Minibinder design against a Streptomycetaceae DUF7683 domain-containing protein

The site on this DUF7683 domain-containing protein posed a problem of mixed chemistry. Aromatic and methionine side chains lay among acidic loop residues and several arginines, so a binder had to cover greasy surface while accommodating charges of both signs. All structures and binding outcomes described here were computed, not measured.

Target sequence: MPPDDLNMVWRISAFRGDHSLHSELPIGKDQLAKLREVVAPDPDDPWYMFSYPVPLDVWSKVNEILHCGPPDPDLEYFISGYAADR

Starting binder, 71 residues: SILKGEVLRQYETENGVRFILKVGDKYMSVYFWKEDIDPETWKKIKEKRVLFLTFRFDPKIPRYDLLSVED

Predicted starting complex, target first:
Amino acid sequence: MPPDDLNMVWRISAFRGDHSLHSELPIGKDQLAKLREVVAPDPDDPWYMFSYPVPLDVWSKVNEILHCGPPDPDLEYFISGYAADR
Amino acid sequence: SILKGEVLRQYETENGVRFILKVGDKYMSVYFWKEDIDPETWKKIKEKRVLFLTFRFDPKIPRYDLLSVED
């Protein structure tokens, strides 16, 4: 669990086949908590510090949480986080 | 942990830089503050010359320490 005073940034990111970033949307703390039940991170990485693929078969639940619209089948979607502030 | 990642994309911010890296078979998003980066390395970053990063990451405190770059 990250400290409350640490500025963590979580995003759902869409990548093209050449690994370039197509688009991304921010994920809030409350949304992230709901996402753990849908796209679970590895047990040793509870804060999504690595990037995790979002399977299309759970997209309806992901969209309900994130309001991100329908998936583009030509893109790869990942959930990831990083600390952006000191 | 000390990790090495291939730079796939970078985004300069007001106070630093975000990278999207390939680390083994996984992707990873990392952030480094400009004030923590030596000027020669920062020049390489701004000129988009960096191909690989070596960095320290602590999962208990999700912060990154840039150790070296390869251009």

With tyrosine 11 to valine assessed, the binder was predicted to outperform the starting sequence and became the working design. The first-strand tyrosine had rested against target Leu21, whereas valine made no lasting contact. Binder Arg9 also ceased to sit near target Arg16, so relief of charge repulsion may have helped.

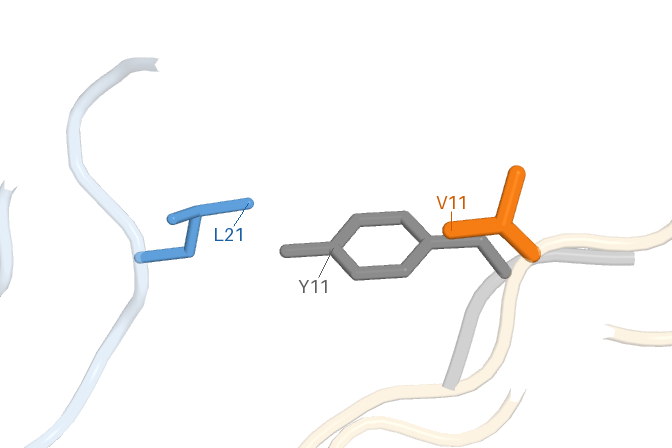
Tyrosine 11 to valine beside target Leu21, with the old side chain gray, the new one orange and the target blue. Each close-up shows one of several predicted models, with close polar atoms joined by dashes; some don't hold up in repeat predictions, and the text doesn't count them.

Arginine 9 to isoleucine with methionine 28 to valine yielded a binder expected to grip about as firmly as the working design, and neither was kept. Position 9 still touched target Leu21, and position 28, on the third strand, still touched target Phe50, suggesting that branched hydrocarbons could serve both contacts.

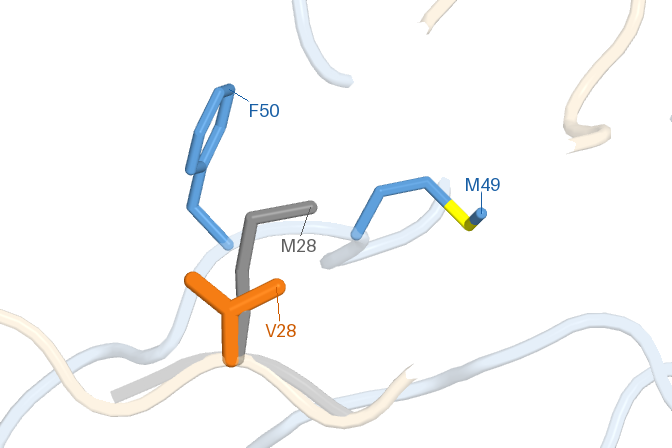
Methionine 28 to valine beside target Met49 and Phe50.

With lysine 26 to arginine and phenylalanine 57 to isoleucine in place, the binder was predicted to outperform the working design, and both were carried forward. On the third strand, lysine had leaned on target Phe50; arginine, with more hydrogen-bond donors, bonded to the backbone of Phe50 and Ser51. The fourth-strand isoleucine retained contact with target Met49 and added Phe50. Either substitution could have contributed.

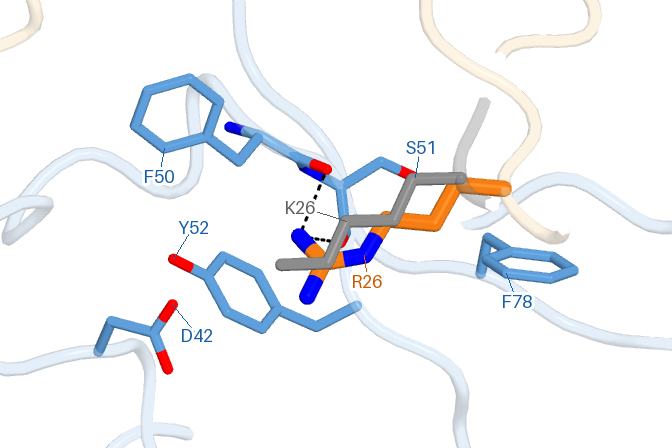
Lysine 26 to arginine beside target Phe50 and Ser51.

Where tryptophan 33 to arginine and proline 59 to lysine were made, predicted affinity fell sharply, and both were discarded. The third-strand tryptophan had covered the target's tail from Ala83 to Arg86, but arginine met only Arg86, a like charge. Loop position 59 lost its contacts with target Asp45, Met49 and Phe50. The binder shifted, and new salt bridges from its Arg26 to target Asp42 and Asp44 apparently could not compensate.

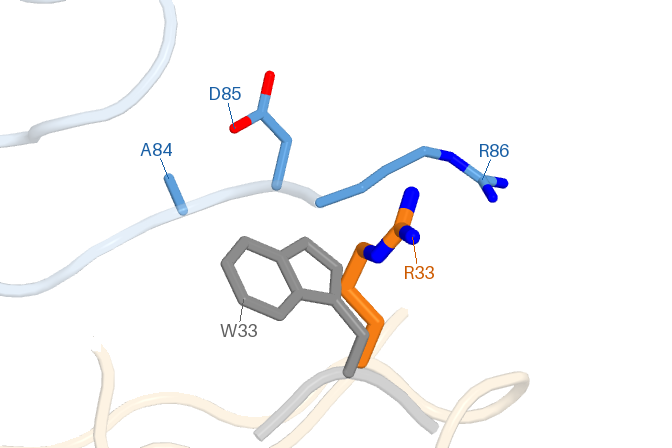
Tryptophan 33 to arginine beside target Ala84, Asp85 and Arg86, with the old binder overlaid on the new pose.

Incorporating arginine 26 to histidine and methionine 28 to tyrosine greatly reduced predicted affinity, so the working design stood. Both original residues had engaged target Phe50. The variant could not be placed reliably, leaving its contacts unknown.

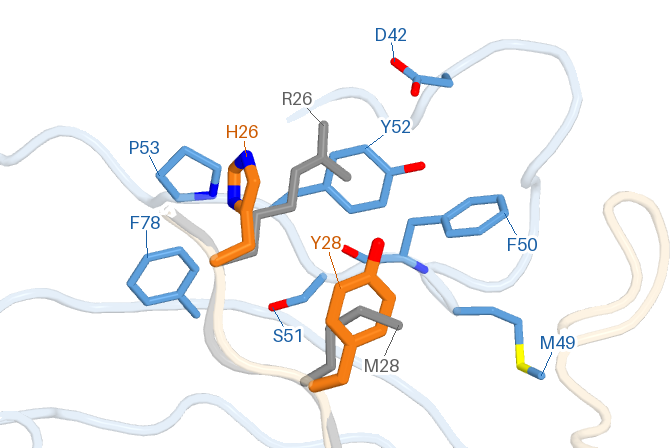
Arginine 26 to histidine and methionine 28 to tyrosine, overlaid on the earlier pose near target Phe50 and Ser51.

Assessed together, tryptophan 33 to asparagine, lysine 44 to arginine and tyrosine 64 to threonine were predicted to improve on the working design, and all were kept. Asparagine gave up tryptophan's coverage of the tail and only grazed target Asp85. The fifth-strand threonine brushed target Met49, losing tyrosine's contact with Tyr82 and its hydrogen bond to the Gly81 backbone. Helix position 44 stayed off the interface. Although binder Lys60 newly reached target Asp44, the contacts did not readily explain the gain.

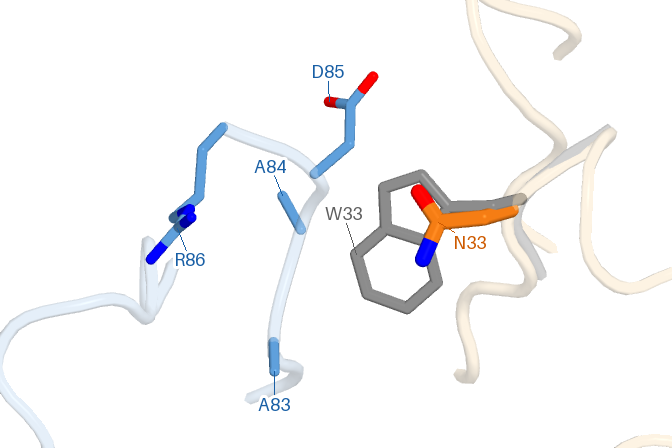
Tryptophan 33 to asparagine beside target Ala83 through Arg86.

Arginine 26 to tyrosine, tyrosine 31 to lysine and arginine 63 to lysine yielded a binder expected to grip far less firmly, and none was adopted. Arg26 had bonded to the target backbone, while Tyr31 had lain against target Tyr82, Ala84 and Asp85, hydrogen-bonding to the aspartate. Binder Arg63 had merely skimmed target Met49. No dependable structure emerged to show which loss mattered.

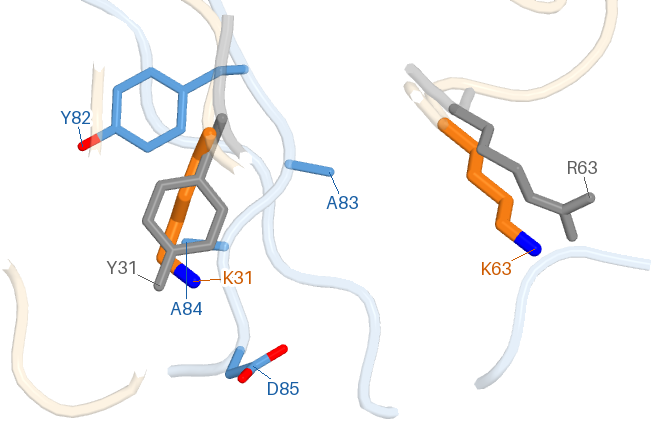
Tyrosine 31 to lysine and arginine 63 to lysine near target Tyr82 through Asp85.

With leucine 51 to lysine and proline 62 to alanine in place, the binder was predicted to surpass the working design and replaced it. Binder position 51 had no persistent contact before or after. On the fifth strand, proline had touched target Leu6, Trp47 and Met49, while alanine touched Met8 and Met49. The smaller residue may have fitted this hydrophobic patch better, though its effect was not isolated.

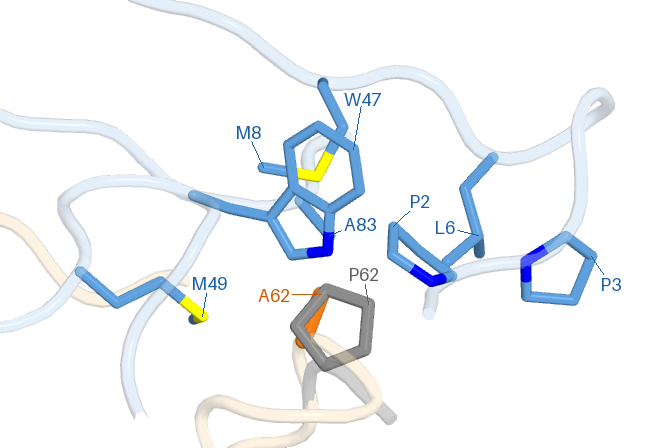
Proline 62 to alanine among target Leu6, Met8, Trp47 and Met49.

Where arginine 18 to asparagine and arginine 63 to isoleucine were made, computed affinity slipped, and both were dropped. On the second strand, asparagine still touched target Tyr82 and avoided the like charge of Arg11, but forfeited the salt bridge to Glu24, a plausible cost. Position 63 remained marginal against target Met49. Other binder residues lost contacts with target Met8, His19 and Arg86.

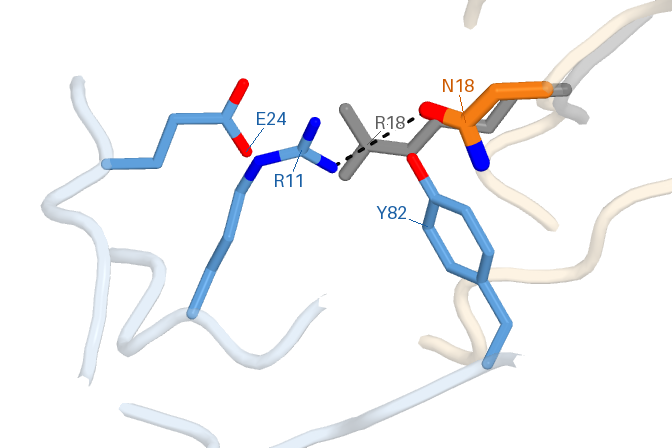
Arginine 18 to asparagine beside target Arg11, Glu24 and Tyr82.

Incorporating arginine 26 to histidine alone reduced predicted affinity, so arginine stayed. Histidine settled against target Ser51, Pro53 and Phe78 without hydrogen-bonding to the Phe50 and Ser51 backbone. This single substitution suggested that arginine's reach and donor groups were worth more than the ring's packing.

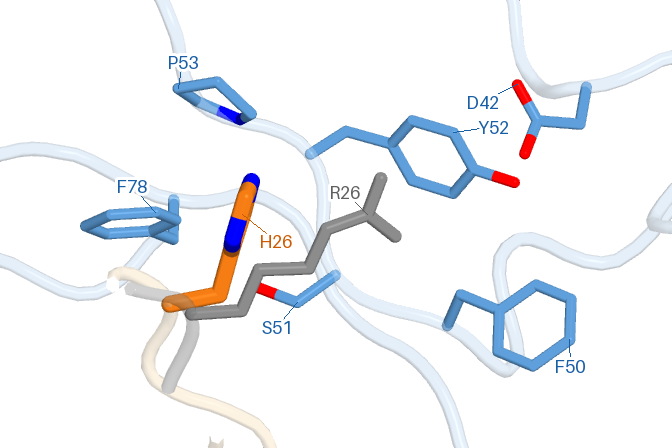
Arginine 26 to histidine near target Phe50, Ser51, Pro53 and Phe78.

Assessed with tyrosine 27 to phenylalanine and serine 29 to isoleucine, the binder was predicted to underperform the working design and was set aside. On the third strand, phenylalanine preserved contacts with target Phe15, His19 and Phe78, but lacked the hydroxyl that had bonded to His19. Isoleucine added target Arg11 and Ser80 to serine's contact with Tyr82. The lost bond or the added bulk could have been responsible.

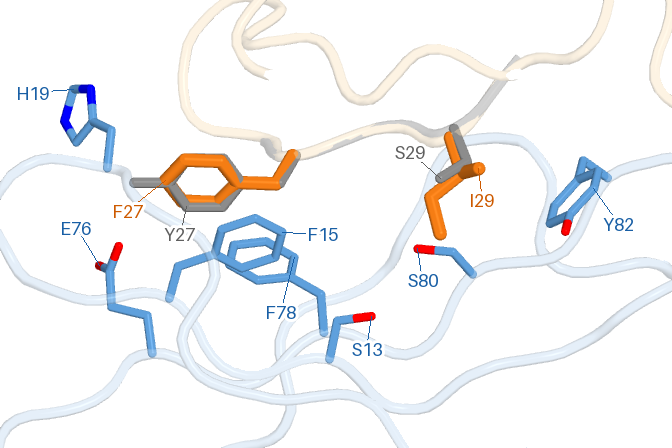
Tyrosine 27 to phenylalanine and serine 29 to isoleucine near target Phe15, His19, Phe78 and Tyr82.

Arginine 26 to glutamate with tyrosine 31 to arginine yielded a binder modelled to grip much less firmly, and neither was retained. Arg31 kept tyrosine's neighbours, forming a salt bridge with target Asp85 and hydrogen bonds to the Ala83 and Ala84 backbone. Glu26, however, lost the bonds to target Phe50 and Ser51, and binder Glu14 came near the like-charged Asp85. These costs may have outweighed the new bonds.

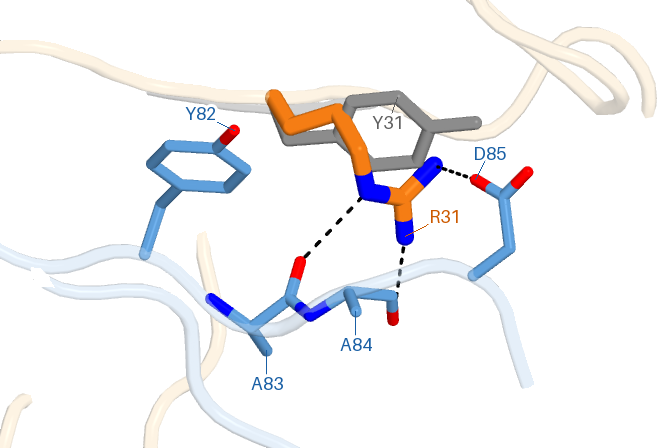
Tyrosine 31 to arginine beside target Tyr82 through Asp85.

With glutamate 35 to aspartate in place, the binder roughly matched the working design in prediction, and glutamate stayed. The shorter loop side chain lost its salt bridge to target Arg86, implying that this pairing contributed little.

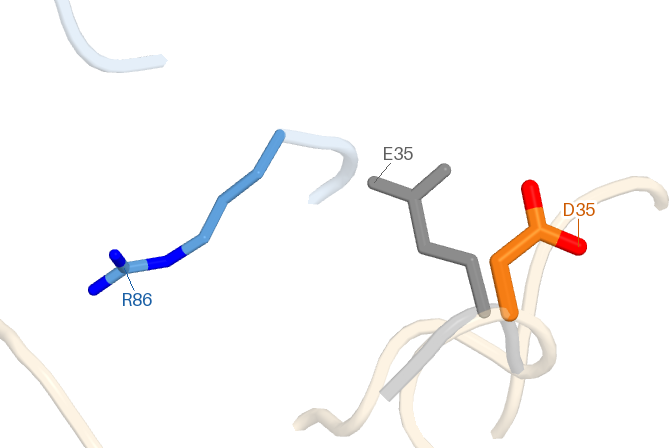
Glutamate 35 to aspartate near target Arg86.

Where arginine 18 to phenylalanine and alanine 62 to methionine were made, predicted affinity dropped steeply, and both were rejected. Phenylalanine touched target Tyr82 but could not pair with Glu24. Methionine added target Pro2, Leu6 and Trp47 to alanine's contacts, yet broader coverage did not rescue the design. The missing salt bridge and crowding at position 62 were both possible causes.

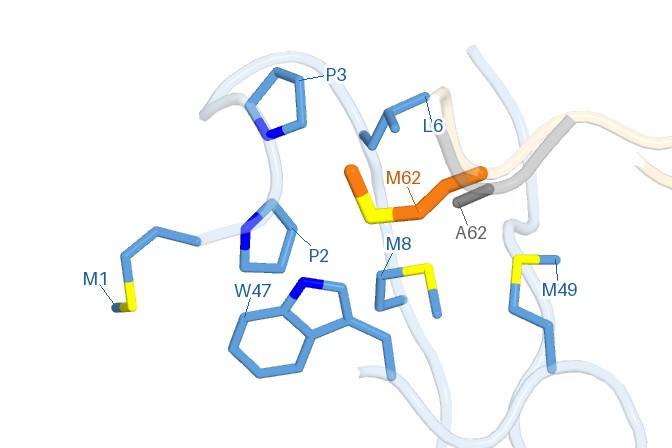
Alanine 62 to methionine among target Pro2, Leu6, Met8, Trp47 and Met49.

Incorporating isoleucine 20 to asparagine, glutamate 35 to aspartate and alanine 62 to proline lowered expected affinity, leaving the working design unchanged. On the second strand, polar asparagine abandoned target Phe15 and scarcely reached Leu21 and Glu24. Proline regained target Leu6 and Trp47, and aspartate again lost Arg86. Since aspartate alone had been about neutral, positions 20 and 62 were the likelier causes.

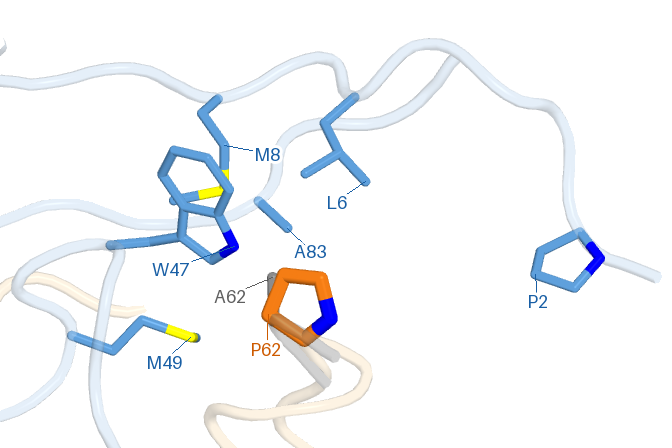
Alanine 62 to proline among target Leu6, Met8, Trp47 and Met49.

Assessed with valine 7 to isoleucine, arginine 26 to lysine and proline 59 to lysine, the binder was predicted to fall far below the working design and was not kept. Position 7 stayed clear of the target. Lys59 preserved proline's contacts and added a salt bridge to target Asp44, while Lys26 touched target Phe50 without arginine's backbone bonds. Losing those bonds, or proline's stiffening of the loop, may have explained the decline.

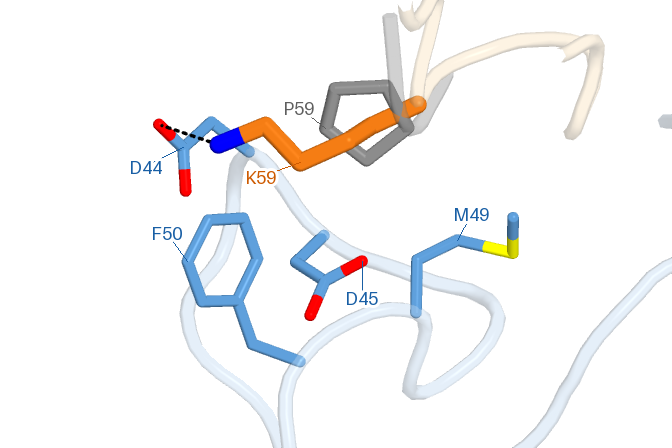
Proline 59 to lysine beside target Asp44, Asp45, Met49 and Phe50.

The best design overall carried Val11, Arg26, Asn33, Arg44, Lys51, Ile57, Ala62 and Thr64. It had a confidently modelled interface and was predicted to bind far better than the starting binder.

Final sequence: SILKGEVLRQVETENGVRFILKVGDRYMSVYFNKEDIDPETWKRIKEKRVKFLTFRIDPKIARTDLLSVED

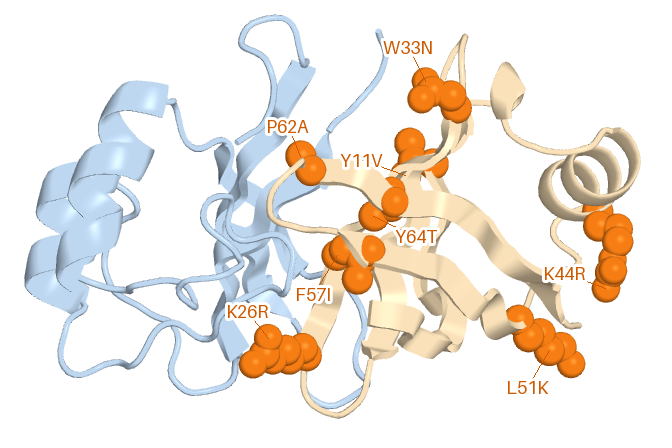
The final complex, with the target pale blue, the binder pale orange and substituted side chains as orange spheres.

The predictions favored an interface built around the binder's third strand. Arginine at 26, bonded to the backbone of target Phe50 and Ser51, had the strongest support: every design replacing it fared worse, although only histidine was tested alone. The favored design also held Tyr27 against target Phe15, His19 and Phe78, a small serine at 29 against Tyr82, and Tyr31 along the target's tail.

Around that strand, evidence from combined substitutions favored arginine at 18 opposite target Glu24, isoleucine at 20 on Phe15, isoleucine at 57 and proline at 59 over Met49 and Phe50, and alanine at 62 beside Met8. Large aromatics at binder positions 11, 33 and 64 appeared dispensable, as did the salt bridge from 35. The predictions argued against placing arginine beside target Arg86, and against trading the polar bonds at 18, 26 and 27 for more hydrophobic contact.